# Fitting a minibinder to an aromatic patch

A lone tryptophan sits at the edge of a phenylalanine-rich patch on our target, a DNA alkylation repair enzyme from Campylobacter sputorum. The binder is a 66-residue minibinder with three helices. All structures and binding effects here are computed rather than measured, so they may be mistaken.

The target, possibly a single domain of the enzyme: MNSFYDAKSEFEIRFYYVFFMKNFLNLNSLNEIFTKITQEKSDFYYVKMAISWLLCESYIIDKIKTEDFIHNKLEDKFIKSKAISKIKDSLRTR

The starting binder: NDEDLSLDQRVRKQMAAWLKGLIATGDFAKIKEGYRKFQSPPDDDALPPEKIEADAKDAIKWALKN

The predicted pose of the binder on its target:
């Protein structure tokens, strides 16, 4: 009953990931946010875009952990492809 | 007591405070612009204007609830 009325909107889910990325993302928080990403049940396009952005920032913080997560733990093909693209673009840009 | 809050709970508490601060500007155009800036990646697709407007309305509703 209450879960139907308490379902999180695309706005709220996206805002969480962007806010986390800007204010809470560091070496000590990577494992927790990676776990939360694997638990994400929504299928919203702009949530996937925000998670991809976050993973690009995570790569800057810890390359090895982020590569392991993207290639071995992350299941969503769109997020995986988009995150890899953002990382490659970031590494080419000066 | 913040020492008992999980990381998730701390994030959500600060999200609410940030959105309430944005909403306190009292001008919907300013609310939209602050939200747009916060959501703008350096090298990625900008949210379309209609999405910014819809999200700003949802942010107001969410902040009042939280």
């Amino acid at each position: 009953m209450n879960s139907f009325y308490d379902a999180k909107s695309e706005f709220e889910i996206r805002f969480y990931y962007v806010f986390f990325m800007k204010n809470f993302l560091n070496l000590n928080s990577l494992n927790e946010i990676f776990t939360k990403i694997t638990q994400e049940k929504s299928d919203f396009y702009y949530v996937k875009m925000a998670i991809s952005w976050l993973l690009c920032e995570s790569y800057i913080i810890d390359k090895i952990k982020t590569e392991d997560f993207i290639h071995n733990k992350l299941e969503d093909k769109f997020i995986k492809s988009k995150a890899i693209s953002k990382i490659k673009d970031s590494l080419r840009t000066r | 007591n913040d020492e008992d809050l999980s990381l998730d709970q701390r994030v959500r508490k600060q999200m609410a405070a940030w959105l309430k601060g944005l909403i306190a500007t009292g001008d919907f155009a300013k609310i939209k612009e602050g939200y747009r800036k916060f959501q703008s990646p350096p090298d990625d697709d900008a949210l379309p204007p209609e999405k910014i407007e819809a999200d700003a309305k949802d942010a107001i509703k969410w902040a009042l609830k939280n």

Binder helices 1 and 2 cover most of the patch, helix 3 rests against target F11, and a loop reaches the tryptophan, W53. Each variant is compared with its parent, the best design so far.

## The loop and the aromatic patch

If we swap in P41G, does the binder hold on any differently?

Prediction: not really. The loop proline rests on target W53, which glycine only grazes. Binder P42 also leaves that ring, but binder D45 moves onto it, perhaps compensating.

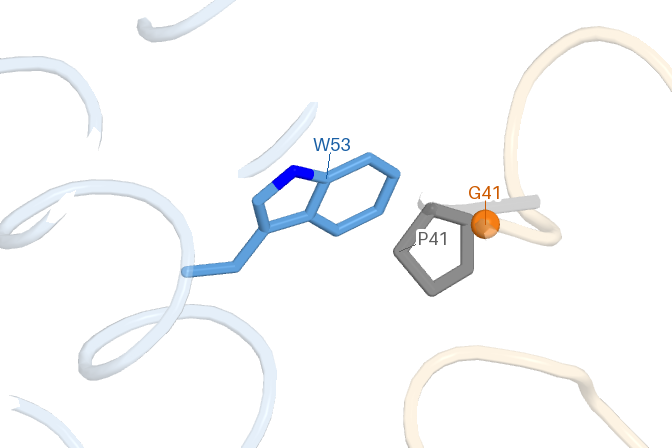
P41G beside target W53, with the old side chain gray, the new one orange and target residues blue. Dashes in these pictures mark polar contacts in a single prediction; the text goes by what most predictions agree on, which may be fewer bonds.

Does F38W strengthen binding?

Prediction: no, binding stays about the same. In helix 2, phenylalanine touches target F15, V18, F19 and K22. Tryptophan keeps only K22, adding a backbone hydrogen bond there, while new contacts elsewhere may offset the losses.

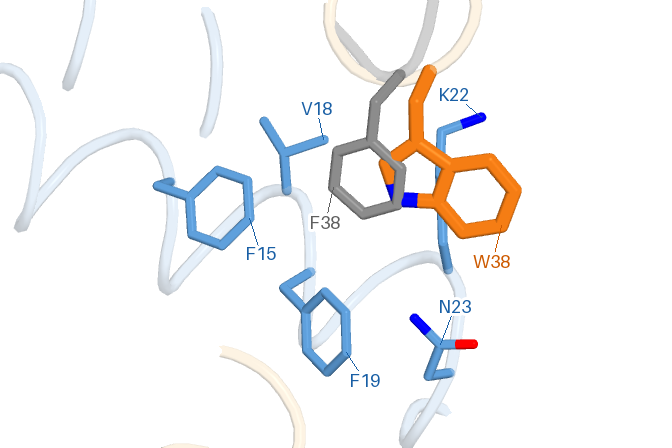
F38W among target F15, V18, F19 and K22.

Would you keep Q14K or drop it?

Prediction: either way, as binding hardly shifts. Glutamine and lysine both lie against target F19 and F24 from helix 1, presumably through their carbon stems. The parent stays.

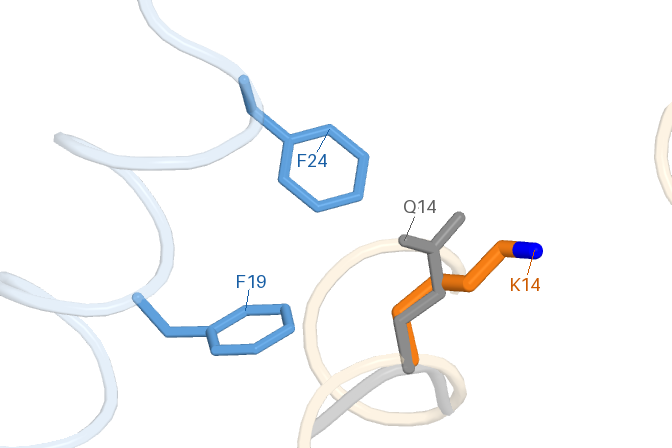
Q14K beside target F19 and F24.

Could you tell me whether R10N, Q14E and L47Y together improve affinity?

Prediction: no, affinity drops. In helix 1, position 10 still only brushes target F24, and 14 still meets target F19 and F24. Loop position 47 stays on target R14 and Y46. These contacts leave the drop unexplained.

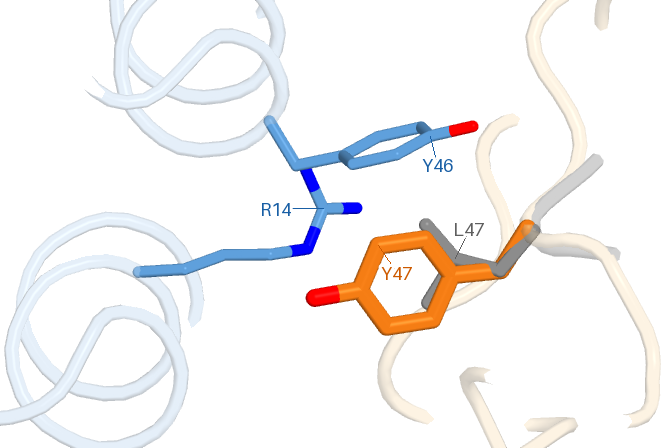
L47Y beside target R14 and Y46.

## The charged rim and helix 1

How do Q14N, Q39E and D45E rate for affinity: positive, negative or null?

Prediction: null, most likely. Binder N14 keeps glutamine's aromatic neighbours. In helix 2, E39 trades a hydrogen bond with target R14 for a salt bridge, and loop E45 adds bridges to target K82 and K86. Such pairs may barely repay the cost of shedding water.

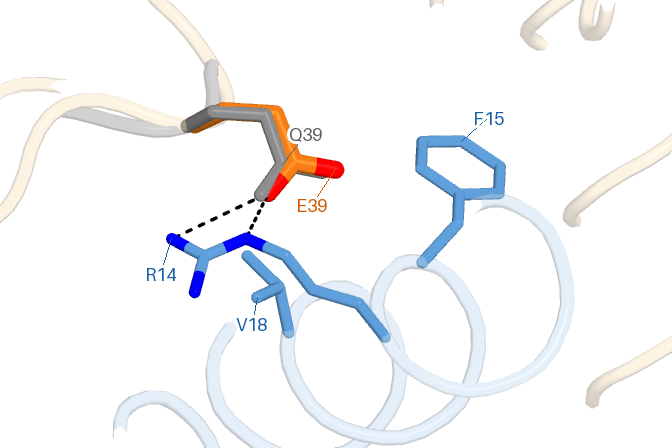
Q39E near target R14, F15 and V18.

With D44E swapped in, does the binder's hold change?

Prediction: yes, it holds on better. The loop aspartate has no lasting contact, and the longer glutamate approaches target D89, a like charge, which hardly explains a gain. New packing elsewhere may help: binder L19 meets target F11, and binder Q39 meets target F15. D44E is carried forward.

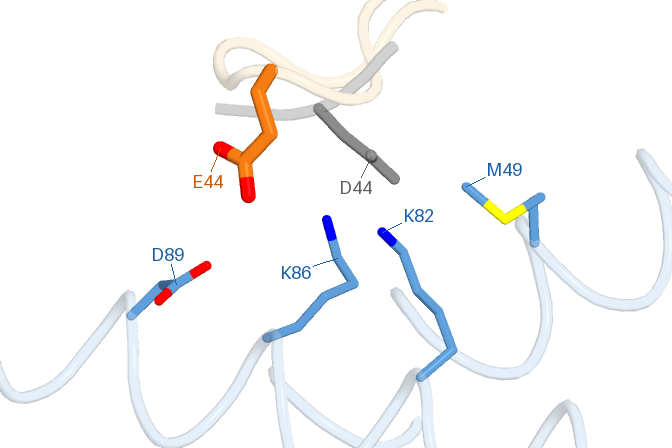
D44E with target M49, K82, K86 and D89.

Does L47E make binding stronger?

Prediction: no, it is about level. Glutamate keeps leucine's packing against target R14 and Y46. It forms a salt bridge with the arginine but also nears target E10, so attraction and repulsion may cancel.

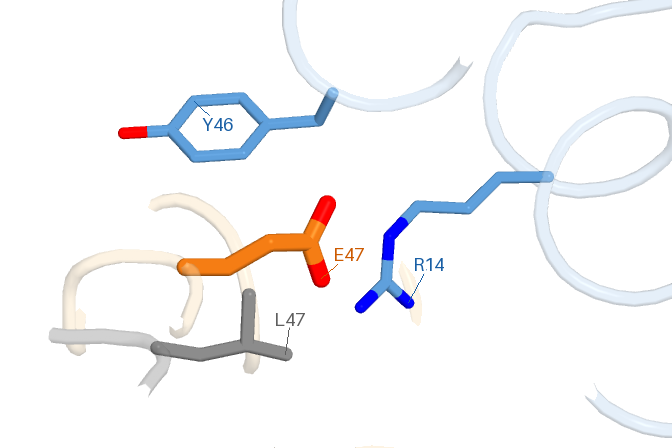
L47E beside target R14 and Y46.

Is W18F one to keep or drop?

Prediction: either, since binding barely moves. Both rings reach target F15 and F19 from helix 1, suggesting that the smaller aromatic suffices. The parent retains tryptophan.

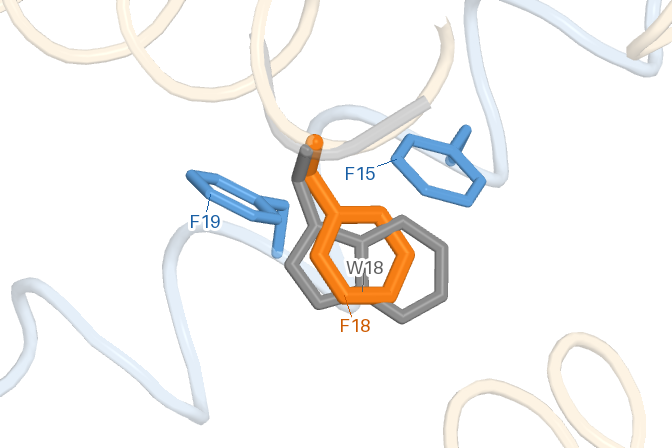
W18F beside target F15 and F19.

Are Q39M, P41D and D58A together positive, negative or null for affinity?

Prediction: positive, most likely. Binder M39 keeps the backbone hydrogen bond to target R14 and now packs against that residue as well as target F15 and V18, a setting suited to a flexible, greasy chain. Loop D41 stays on target W53 and adds a salt bridge to target K86. In helix 3, A58 touches target F11 without aspartate's charge. Binder E44 also gains target M49 and a bridge to target K82. No replacement can be credited alone, and all three join the parent.

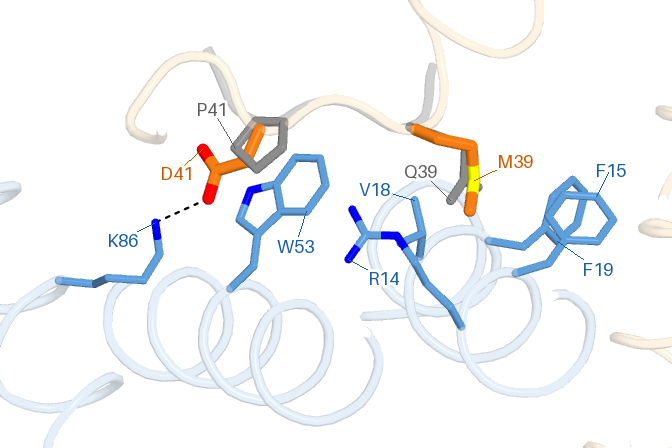
Q39M and P41D with target R14, F15, V18, W53 and K86.

## Across the helices and loop

If we swap in L7M, F38L and E44I, does the grip change?

Prediction: yes, it weakens greatly. In helix 1, M7 keeps leucine's contacts with target F20, F24 and E32. Binder L38 loses target V18 and F19 and the backbone hydrogen bond to target K22. Binder I44 cannot bridge to target K82 and K86. The lost charge is a plausible cause, though it is not tested alone.

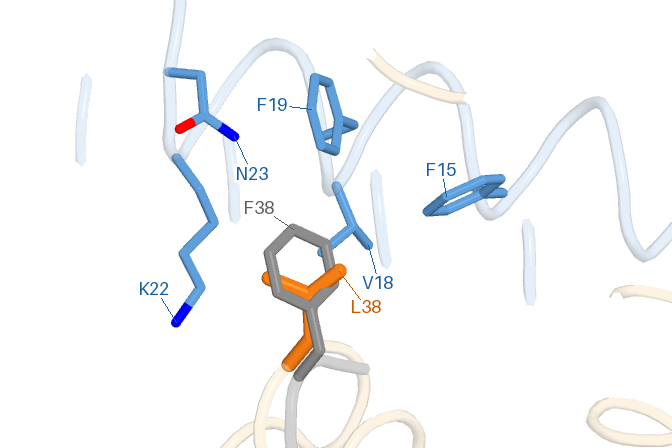
F38L among target F15, V18, F19 and K22.

Does D8P tighten binding?

Prediction: no, it stays much the same. This helix 1 aspartate has a hydrogen bond to target Y16 and a salt bridge to target K36. Proline gives up both and touches target E32, so those polar links look dispensable.

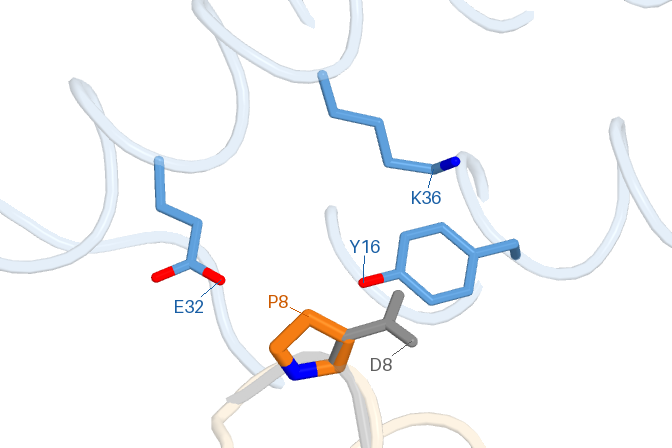
D8P near target Y16, E32 and K36.

Would you keep or drop the variant with F38W, D41E and P48T?

Prediction: drop it, as binding suffers badly. Binder W38 retains phenylalanine's partners, E41 still meets target W53 and K86, and loop T48 loses only a glancing touch on target Y46. The contacts don't account for so large a loss, though removing proline might loosen the loop.

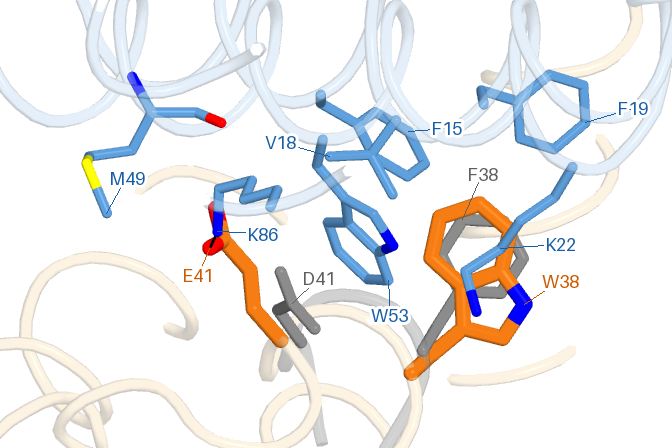
F38W and D41E with target F15, F19, K22, W53 and K86.

Could you say whether M15D, E44W and L47W improve affinity?

Prediction: no, it falls sharply. In helix 1, D15 loses methionine's contact with target Y16 and sets a charge against target F15 and F19. Binder W44 packs against target K82 and K86 and hydrogen-bonds to the backbone of target M49, but forfeits both salt bridges. Binder W47 adds contact with target R14. Burying one acid and removing another may outweigh the extra packing.

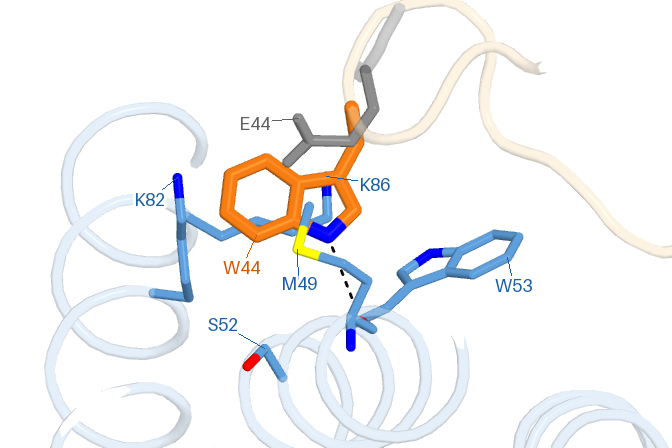
E44W among target M49, W53, K82 and K86.

How would you rate R12N, L19I and F38K for affinity?

Prediction: null, most likely. In helix 1, N12 gives up a salt bridge to target E12 but escapes the like charges of target K8 and K36, while I19 stays on target F15. Binder K38 leaves target F15 and V18, still touches F19 and K22, and hydrogen-bonds to target N23. These trades may balance.

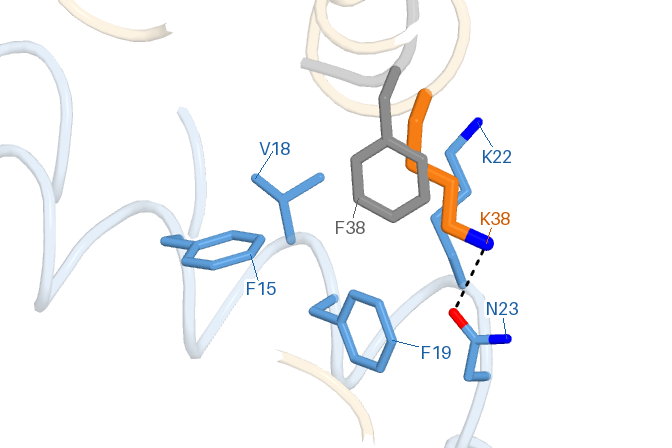
F38K among target F15, V18, F19, K22 and N23.

Does swapping in V11I, W18Y and D55F alter the binder's hold?

Prediction: yes, it loses a great deal. Binder I11 keeps valine's contacts with target Y16, F20 and F24, and binder Y18 keeps tryptophan's. In helix 3, F55 removes a like charge near target E10 and packs against target E10, F11 and Y46. However, binder L7 comes off target F20 and F24, hinting that added bulk disturbs the seating of helix 1.

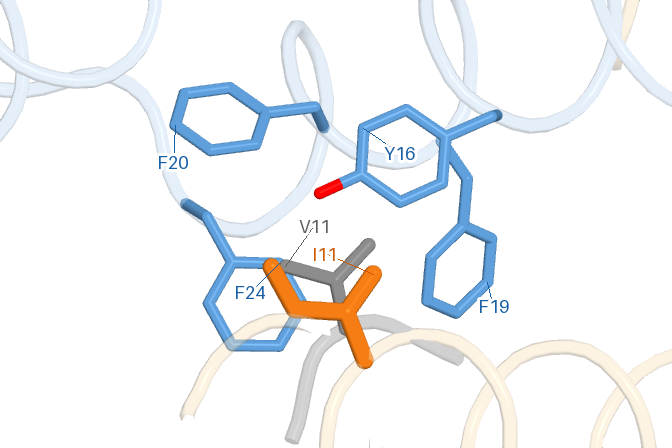
V11I among target Y16, F19, F20 and F24.

Does D41G strengthen the interaction?

Prediction: no, binding is about the same. Glycine loses the bridge to target K86 and most contact with target W53. Binder E44 and D45 add packing on those residues, respectively, and may fill in.

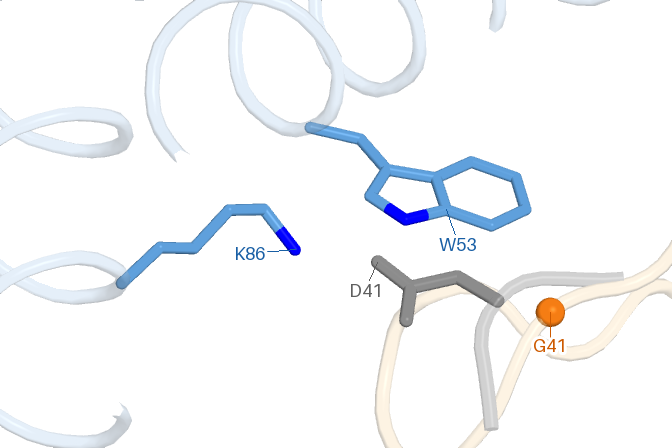
D41G beside target W53 and K86.

## The whole interface

The best design carries Q39M, P41D, D44E and D58A. It is predicted to bind better than the start, and its interface is modelled with confidence.

Its sequence: NDEDLSLDQRVRKQMAAWLKGLIATGDFAKIKEGYRKFMSDPDEDALPPEKIEADAKAAIKWALKN

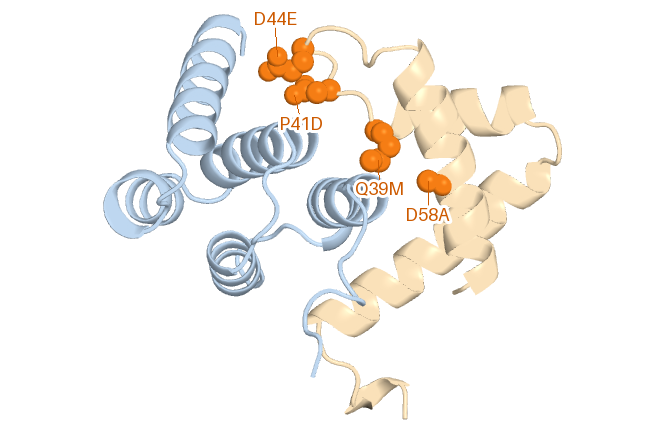
The final complex, with the target pale blue, the binder pale orange and side chains that differ from the start as orange spheres.

The predictions favor a nonpolar centre with acidic support from the loop. Binder L7, V11, M15, W18, L19, F38 and M39 cover the patch around target F15 and F19, while binder Y35, A58, A59 and W62 surround target F11. Position 18 also accepts phenylalanine, and 38 tolerates tryptophan or lysine in some settings. Positions 8, 14, 41 and 47 each accept a single replacement with little predicted effect.

Glutamate at binder 44, near target K82 and K86, is the only replacement predicted to help on its own. The predictions argue against hydrophobic residues there, an acid at binder 15, extra bulk at 11 and 55, and loss of binder P48, although each of these warnings comes from variants with several replacements.